Target, a DUF1232 domain-containing protein from Caulobacter: MPDVGERIFRRFARLFGAMCFIYAAVCAAQKTLHDLSPDRFPDAGGLDKFLIFLALGYCLTLLARIDEKLDRLKVDRQG

Starting minibinder, 81 residues: DSVEELLKEILEDEDVVELRSILNILDKFVEYKIKENGGKDPAIIFAKTMVKIMKGYLRYKIIETVEEYEEEQKKKEKKNN

Co-folded model of the target and the binder:
């Protein structure tokens, strides 16, 4: 059977990685807005969430790359 | 043993080493923030879950790769006999 599910997983991992980076940017903006106008923009822990979701996005990117590498190893060894 | 050599090659890969390291650091950081905030932020709880899923998937994929290689070698041995 073809490995369609694994190719779909890699696309979802990269998509979720991009969404993590976008959410991180939103969290950074929330932190900046809170620092500039605390009465209008309450503290939402934006710095912590920025760091966490930036790292998550990068981890998802790495995971997708590793998944592809491992699939290549199977093909190369089968020959 | 060729199975053991494959596992060693996978675990020494630059991306695998980096991902395992970052996931461990991130897991500890997220757990610290959950304890600090009393588990009240659903985004941080989601991040904890994602870290666990990624660690589990990485472990699963490595084992799957090694097991599939082992099964293919056994099939080749049967075919040649």

The site is helical. Its hydrophobic stripe runs from target Ile52 and Phe53 through Leu56, Cys59, Leu63 and Ile66 to Leu70. Around it lie the target's acidic Asp3, Glu6, Asp48, Asp67 and Asp71 and basic Lys49, Arg65, Lys69, Lys74 and Arg77. Binder helices 2 and 3 follow the stripe, and helix 1 meets one end. All structures and binding effects here are computed rather than measured, and may be mistaken. Swaps always name binder residues and are made on the current lead, initially the starting sequence.

Design 1 is Val16Met/Tyr57Met. Val16, in helix 2, touches target Ile66; Tyr57, in helix 3, lies against target Phe9 and Leu63 and hydrogen-bonds to Asp67. Predicted binding is about the same. Met16 still meets Ile66, while Met57 keeps only Phe9, suggesting that the hydrogen bond is dispensable.

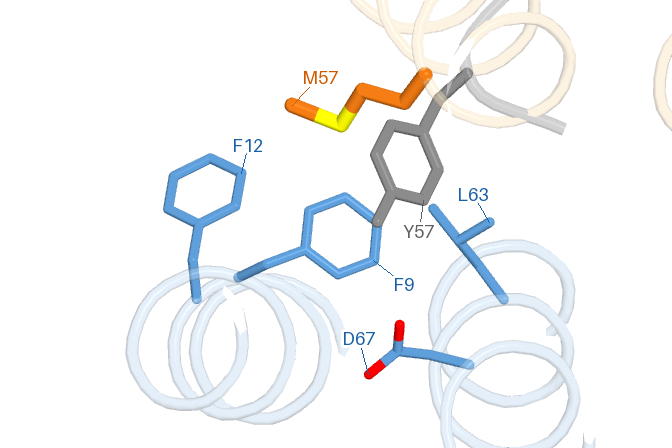
Tyr57Met beside target Phe9, Leu63 and Asp67, with the old side chain gray, the new one orange and target residues blue. Here and below, any dashes link polar atoms that lie close in one sampled model; the text follows the consensus of the predictions, so the two can differ.

Design 2, Leu26Ile/Tyr57Asn, changes the same tyrosine and a helix 2 leucine resting on target Ile52, Ala55 and Leu56. The pair is predicted to be neutral. Ile26 loses Ile52, and Asn57 only grazes target Phe9 and Leu63, so the aromatic ring also seems nonessential.

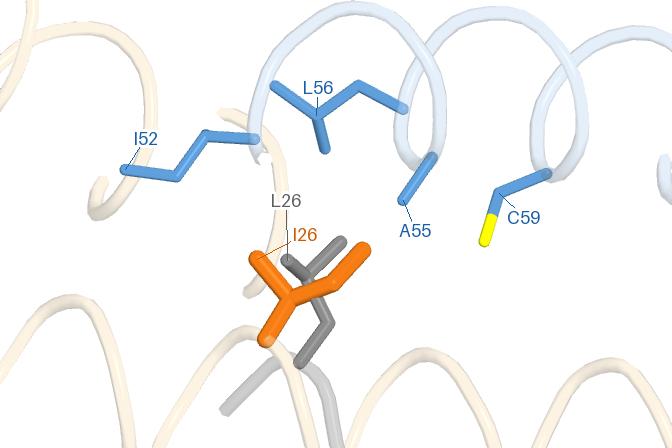
Leu26Ile with target Ile52, Ala55, Leu56 and Cys59.

In design 3, Leu23Pro/Tyr57Phe, the tyrosine sheds the hydroxyl that bonds to target Asp67, and proline replaces a helix 2 leucine touching target Cys59. The design ranks lower. Pro23 retains Cys59, and Phe57 contacts only target Phe9. Since larger changes at 57 are tolerated, proline's disruption of helical hydrogen bonding is the likelier cause, though it is not tested alone.

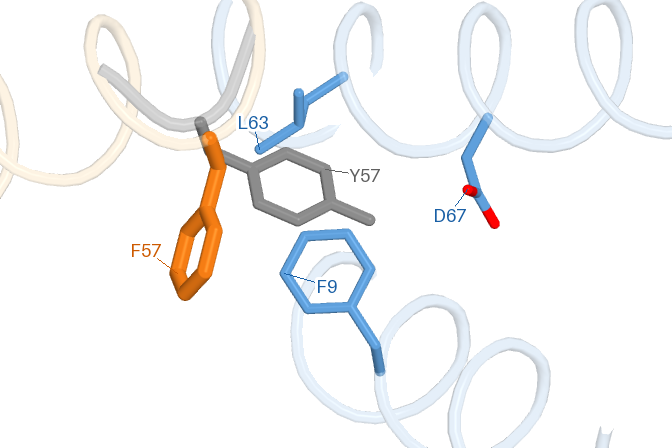
Tyr57Phe near target Phe9, Leu63 and Asp67.

Design 4 makes Glu64Lys/Thr65Val in helix 3. Glu64 forms a salt bridge with target Lys74 but sits near the like charge of target Glu6; Thr65 leans on Lys74. The swaps are predicted to boost binding, and this becomes the current lead. Lys64 pairs with target Asp3 and Glu6, Val65 brushes target Leu70, and binder Tyr60 gains a hydrogen bond to Glu6. Turning repulsion into attraction plausibly explains the gain.

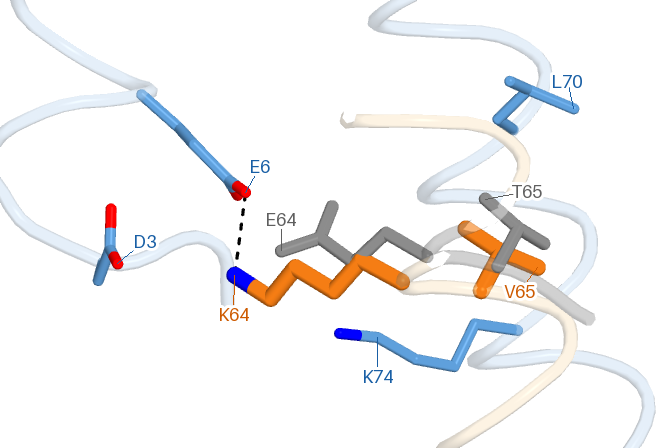
Glu64Lys/Thr65Val with target Asp3, Glu6, Leu70 and Lys74.

Design 5 is Leu26Tyr/Glu72Leu. Leu26 covers target Ile52, Ala55 and Leu56, while Glu72, late in helix 3, hydrogen-bonds to target Gln78. Predicted binding is weaker. Tyr26 keeps its neighbors and bonds to the Ile52 backbone, and Leu72 touches Gln78 without a hydrogen bond. Binder Val30, Ala43 and Ala47 each lose a contact, so the larger ring may wedge this end of the interface apart.

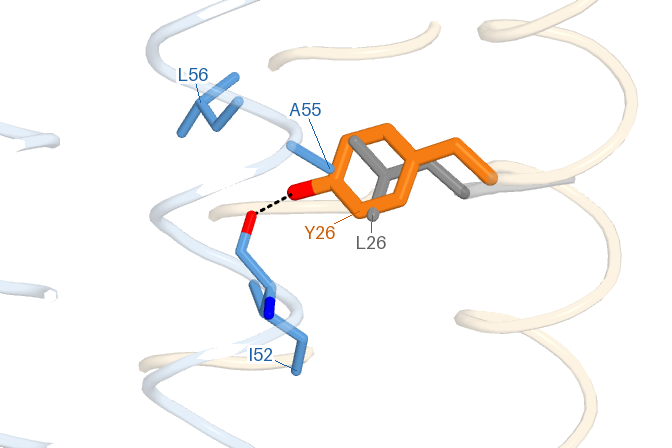
Leu26Tyr against target Ile52, Ala55 and Leu56.

Design 6 introduces Ile10Trp/Asp15Tyr. Ile10, in helix 1, meets target Leu70 and Leu73; Asp15, in helix 2, touches target Leu62 and Ile66 and pairs with Arg65 and Lys69. By the model, this design is far less likely to bind. Trp10 trades Leu73 for Ile66, and Tyr15 stays in contact but forms neither salt bridge. Lost charge pairing and added bulk may both contribute.

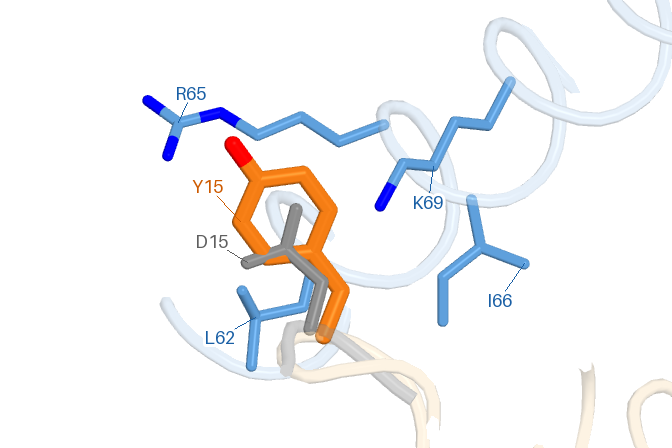
Asp15Tyr among target Leu62, Arg65, Ile66 and Lys69.

Design 7, Ala43Phe/Tyr57Leu, alters helix 3, where Ala43 faces target Tyr23 and Phe53, and Tyr57 reaches target Glu6, Phe9, Leu63 and Asp67. The combination is predicted to be deleterious. Phe43 keeps both aromatic partners, and Leu57 retains Phe9 and Leu63. Binder Ala47 and Met50 lose contacts along the stripe, perhaps because the new ring props the helix away.

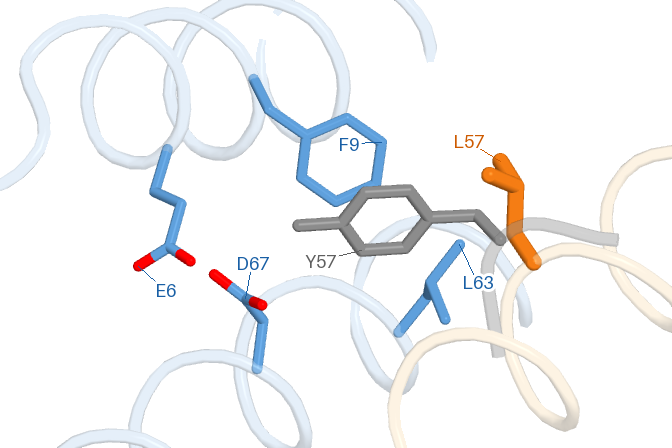
Tyr57Leu with target Glu6, Phe9, Leu63 and Asp67.

Design 8, Asp13Glu/Ala43Glu, changes that alanine again, along with a loop aspartate paired with target Lys69. It ranks about level with the current lead. Glu13 preserves the salt bridge, while Glu43 adds one to target Lys49 and a hydrogen bond to target Tyr23. Reduced packing on target Phe53 and Leu56 may offset these gains.

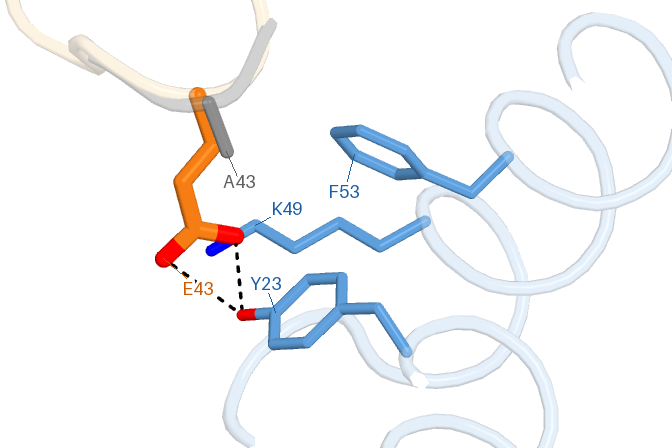
Ala43Glu beside target Tyr23, Lys49 and Phe53.

Design 9 shortens two side chains with Glu18Asp/Met50Val. Glu18, in helix 2, hydrogen-bonds to target Tyr58 and touches Leu62; Met50, in helix 3, contacts target Phe16, Leu56 and Leu60. Predicted binding hardly changes. Asp18 scarcely reaches its partners and Val50 loses Leu60, while binder Ile44 picks up target Lys49 and Ile52. The lost contacts appear minor or compensated.

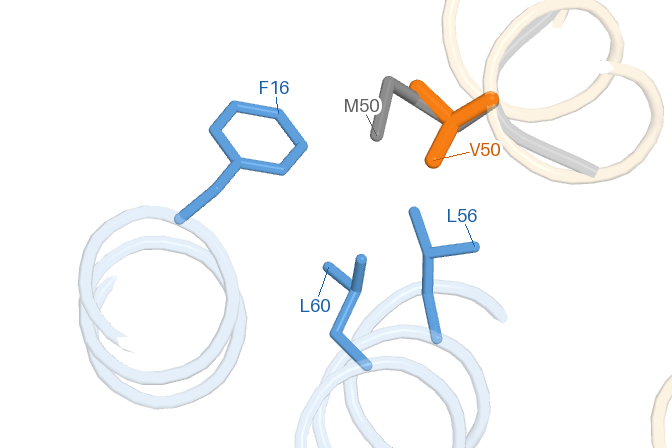
Met50Val near target Phe16, Leu56 and Leu60.

Design 10 is Ile10Phe/Lys61Tyr. Ile10 rests on target Leu70 and Leu73, and Lys61, in helix 3, forms salt bridges with target Glu6, Asp67 and Asp71. The swaps are predicted to diminish binding sharply. Both new rings contact target Ile66 and Leu70, and Tyr61 hydrogen-bonds to Asp67. A neutral ring probably cannot replace lysine in this acidic cluster, although an aromatic residue at 10, as in design 6, may also be costly.

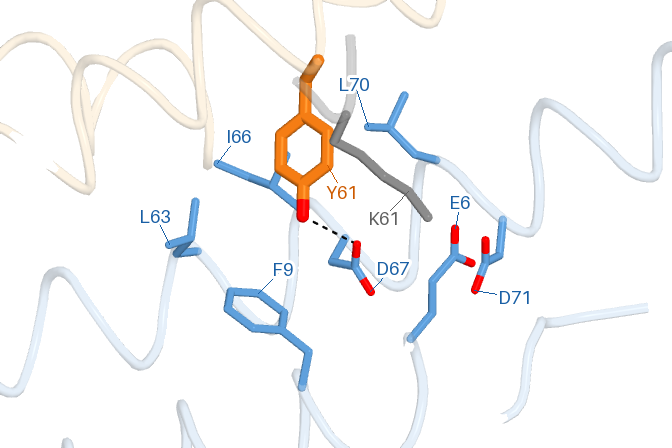
Lys61Tyr with target Glu6, Ile66, Asp67, Leu70 and Asp71.

Design 11 places Leu19Tyr/Lys33Ile in helix 2. Leu19 nestles among target Cys59, Leu62, Leu63 and Ile66, and Lys33 pairs with target Asp48. This design ranks lower. Tyr19 has the same neighbors, Ile33 touches Asp48 without a salt bridge, and binder Met54 loses target Leu63. A bulky, polar-tipped ring may fit the hydrophobic patch poorly, or the missing charge may matter.

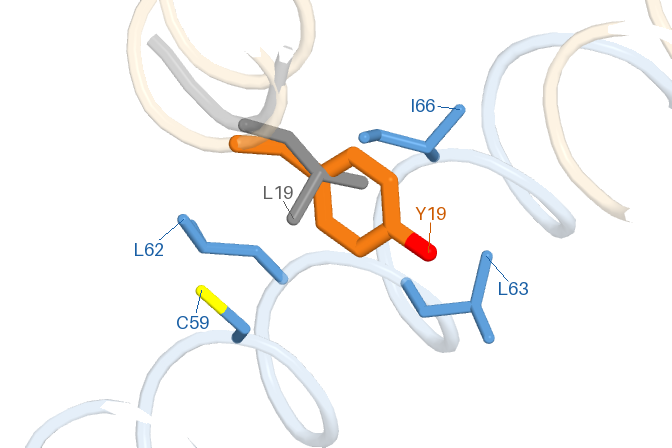
Leu19Tyr among target Cys59, Leu62, Leu63 and Ile66.

Design 12 makes Ala47Asp/Met54Trp in helix 3. Ala47 touches target Phe53, and Met54 spans target Leu56, Cys59, Leu60 and Leu63. Predicted binding is much weaker. Trp54 keeps those partners, but Asp47 shifts to target Ile52, and binder Leu26 and Val30 lose packing. A charge against a nonpolar surface and crowding by tryptophan are both plausible causes.

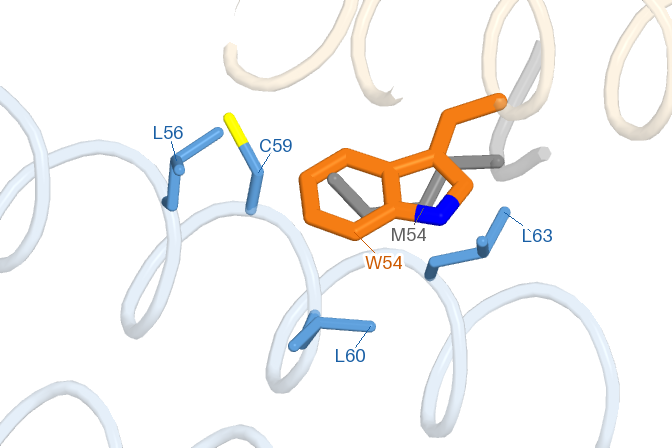
Met54Trp against target Leu56, Cys59, Leu60 and Leu63.

In design 13, Asp41Glu/Ala43Val, the original loop aspartate pairs with target Lys49 and the alanine meets target Tyr23 and Phe53. The swaps are predicted to be neutral. Both new residues maintain these contacts, suggesting room for modest growth here.

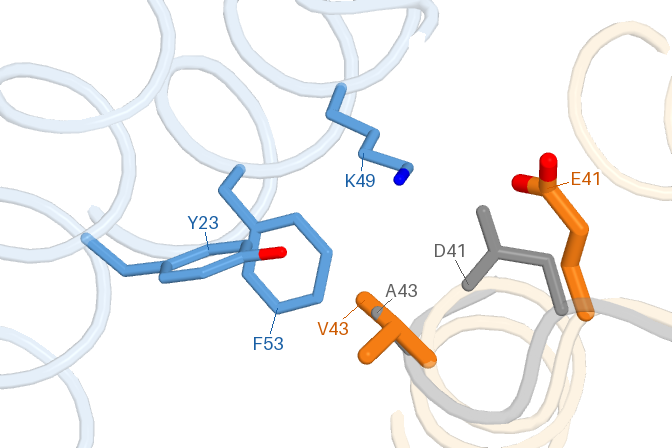
Asp41Glu/Ala43Val with target Tyr23, Lys49 and Phe53.

Design 14 is Leu6Phe/Val65Thr. Leu6, in helix 1, contacts target Leu73 and Arg77, and Val65 lightly touches target Leu70. The ranking is essentially unchanged. Phe6 keeps only Arg77, and Thr65 skims target Leu70 and Lys74. Restoring threonine at no evident cost points to Lys64 as the main contributor in design 4, though the second swap clouds the comparison.

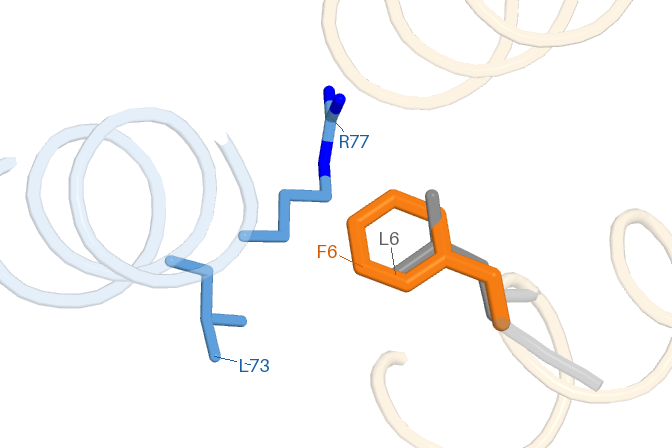
Leu6Phe beside target Leu73 and Arg77.

Design 15, Glu18Gly/Glu68Asp, removes the side chain that meets target Tyr58 and Leu62 and shortens a helix 3 glutamate paired with target Lys74. By the model, it is about as likely to bind as the current lead. Gly18 makes almost no contact, while Asp68 holds the salt bridge. As in design 9, the hydrogen bond to Tyr58 seems to add little.

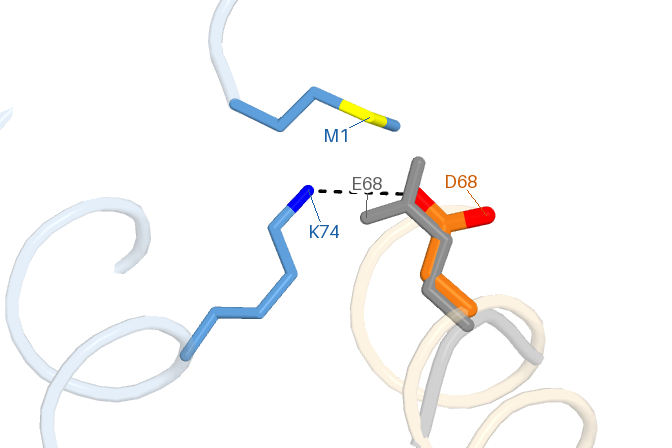
Glu68Asp near target Met1 and Lys74.

Design 16 is Asp13Gln/Asp15Glu. Both aspartates pair with target Lys69, and Asp15 also with target Arg65. Predicted binding stays about level. Gln13 gives up its salt bridge, whereas Glu15 keeps both of its own and packs against Arg65. The two effects may be small, or may cancel.

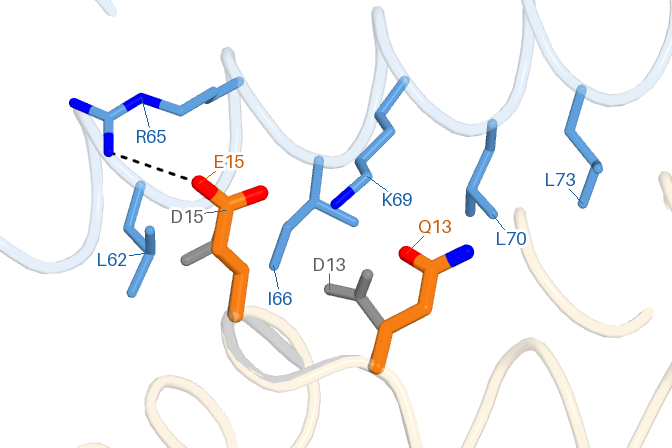
Asp13Gln/Asp15Glu with target Leu62, Arg65, Ile66 and Lys69.

Design 17, Asp1Ser/Asp15Glu, changes the binder's first residue, which has no stable target contact, and again the aspartate bridging target Arg65 and Lys69. The pair is predicted to be beneficial and is carried forward in the current lead. Ser1 remains free, and Glu15 retains the same partners. Elsewhere, binder Glu5 pairs with target Arg77, and binder Val65 settles on target Leu70 and Lys74. In contrast to design 16, binder Asp13 is kept, which may matter, but contacts at the swapped positions do not explain the gain.

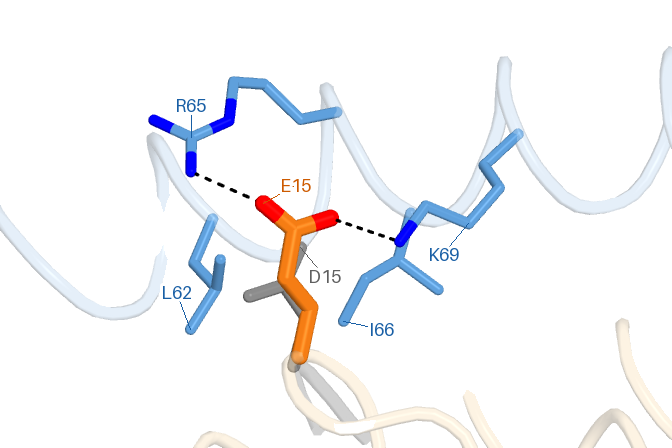
Asp15Glu among target Leu62, Arg65, Ile66 and Lys69.

Design 18 introduces Ser2Val/Ile22Leu. Ser2, in helix 1, grazes target Arg77, and Ile22, in helix 2, lies on target Tyr58 and Cys59. It ranks alongside the current lead. Both replacements reproduce the old contacts, so either aliphatic shape seems to serve at 22.

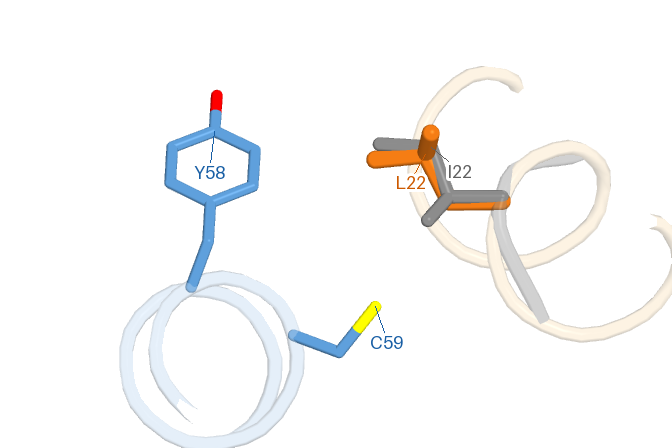
Ile22Leu against target Tyr58 and Cys59.

Design 19 is Met54Ile/Glu72Ser. Met54 covers target Leu56, Cys59, Leu60 and Leu63, and Glu72 touches target Gln78. The predicted effect is neutral. Ile54 keeps Leu60 and Leu63, Ser72 hardly reaches Gln78, and binder Ile53 gains target Phe9. A shorter hydrophobic side chain apparently suffices at 54.

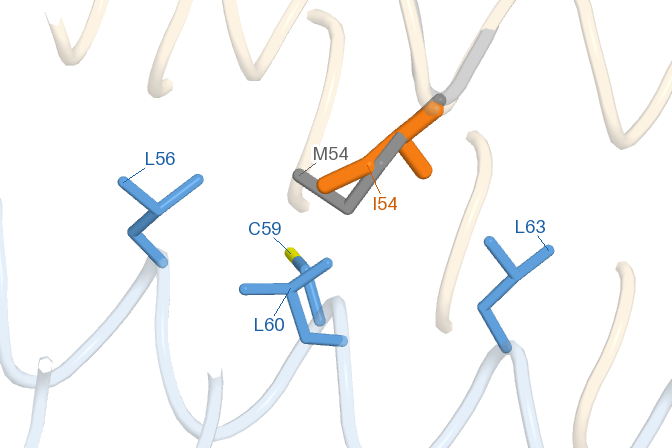
Met54Ile with target Leu56, Cys59, Leu60 and Leu63.

The best overall is design 17, which ranks higher than the start, has a confidently predicted interface and carries Asp1Ser/Asp15Glu/Glu64Lys/Thr65Val: SSVEELLKEILEDEEVVELRSILNILDKFVEYKIKENGGKDPAIIFAKTMVKIMKGYLRYKIIKVVEEYEEEQKKKEKKNN

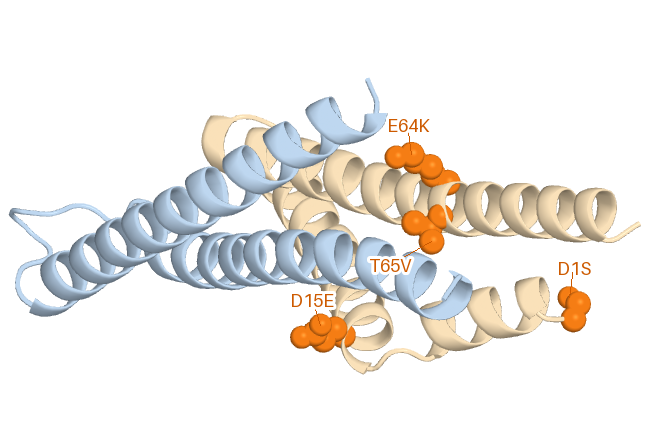
The whole final complex, with the target pale blue, the binder pale orange and side chains that differ from the start as orange spheres.

The predictions favor a binder that covers the target's hydrophobic stripe with moderately sized nonpolar side chains and matches the charges around it. Binder Leu19, Ile22, Leu26, Met50 and Met54 supply the central packing, with small Ala47 against target Phe53. Lysines at binder 61 and 64 suit the target's acidic cluster of Asp3, Glu6, Asp67 and Asp71. An acidic residue at binder 15 suits target Arg65 and Lys69, and binder Lys33 complements target Asp48. Binder positions 18 and 57 accept varied replacements, 22, 50 and 54 accept the aliphatic ones tried, and 43 accepts valine or glutamate.

Because the swaps come in pairs, individual liabilities remain inferences. With that limit, the predictions favor avoiding aromatic rings at binder 10, 19, 26, 43 and 54, proline within helix 2, aspartate at 47, and loss of charge at 15, 33 or 61.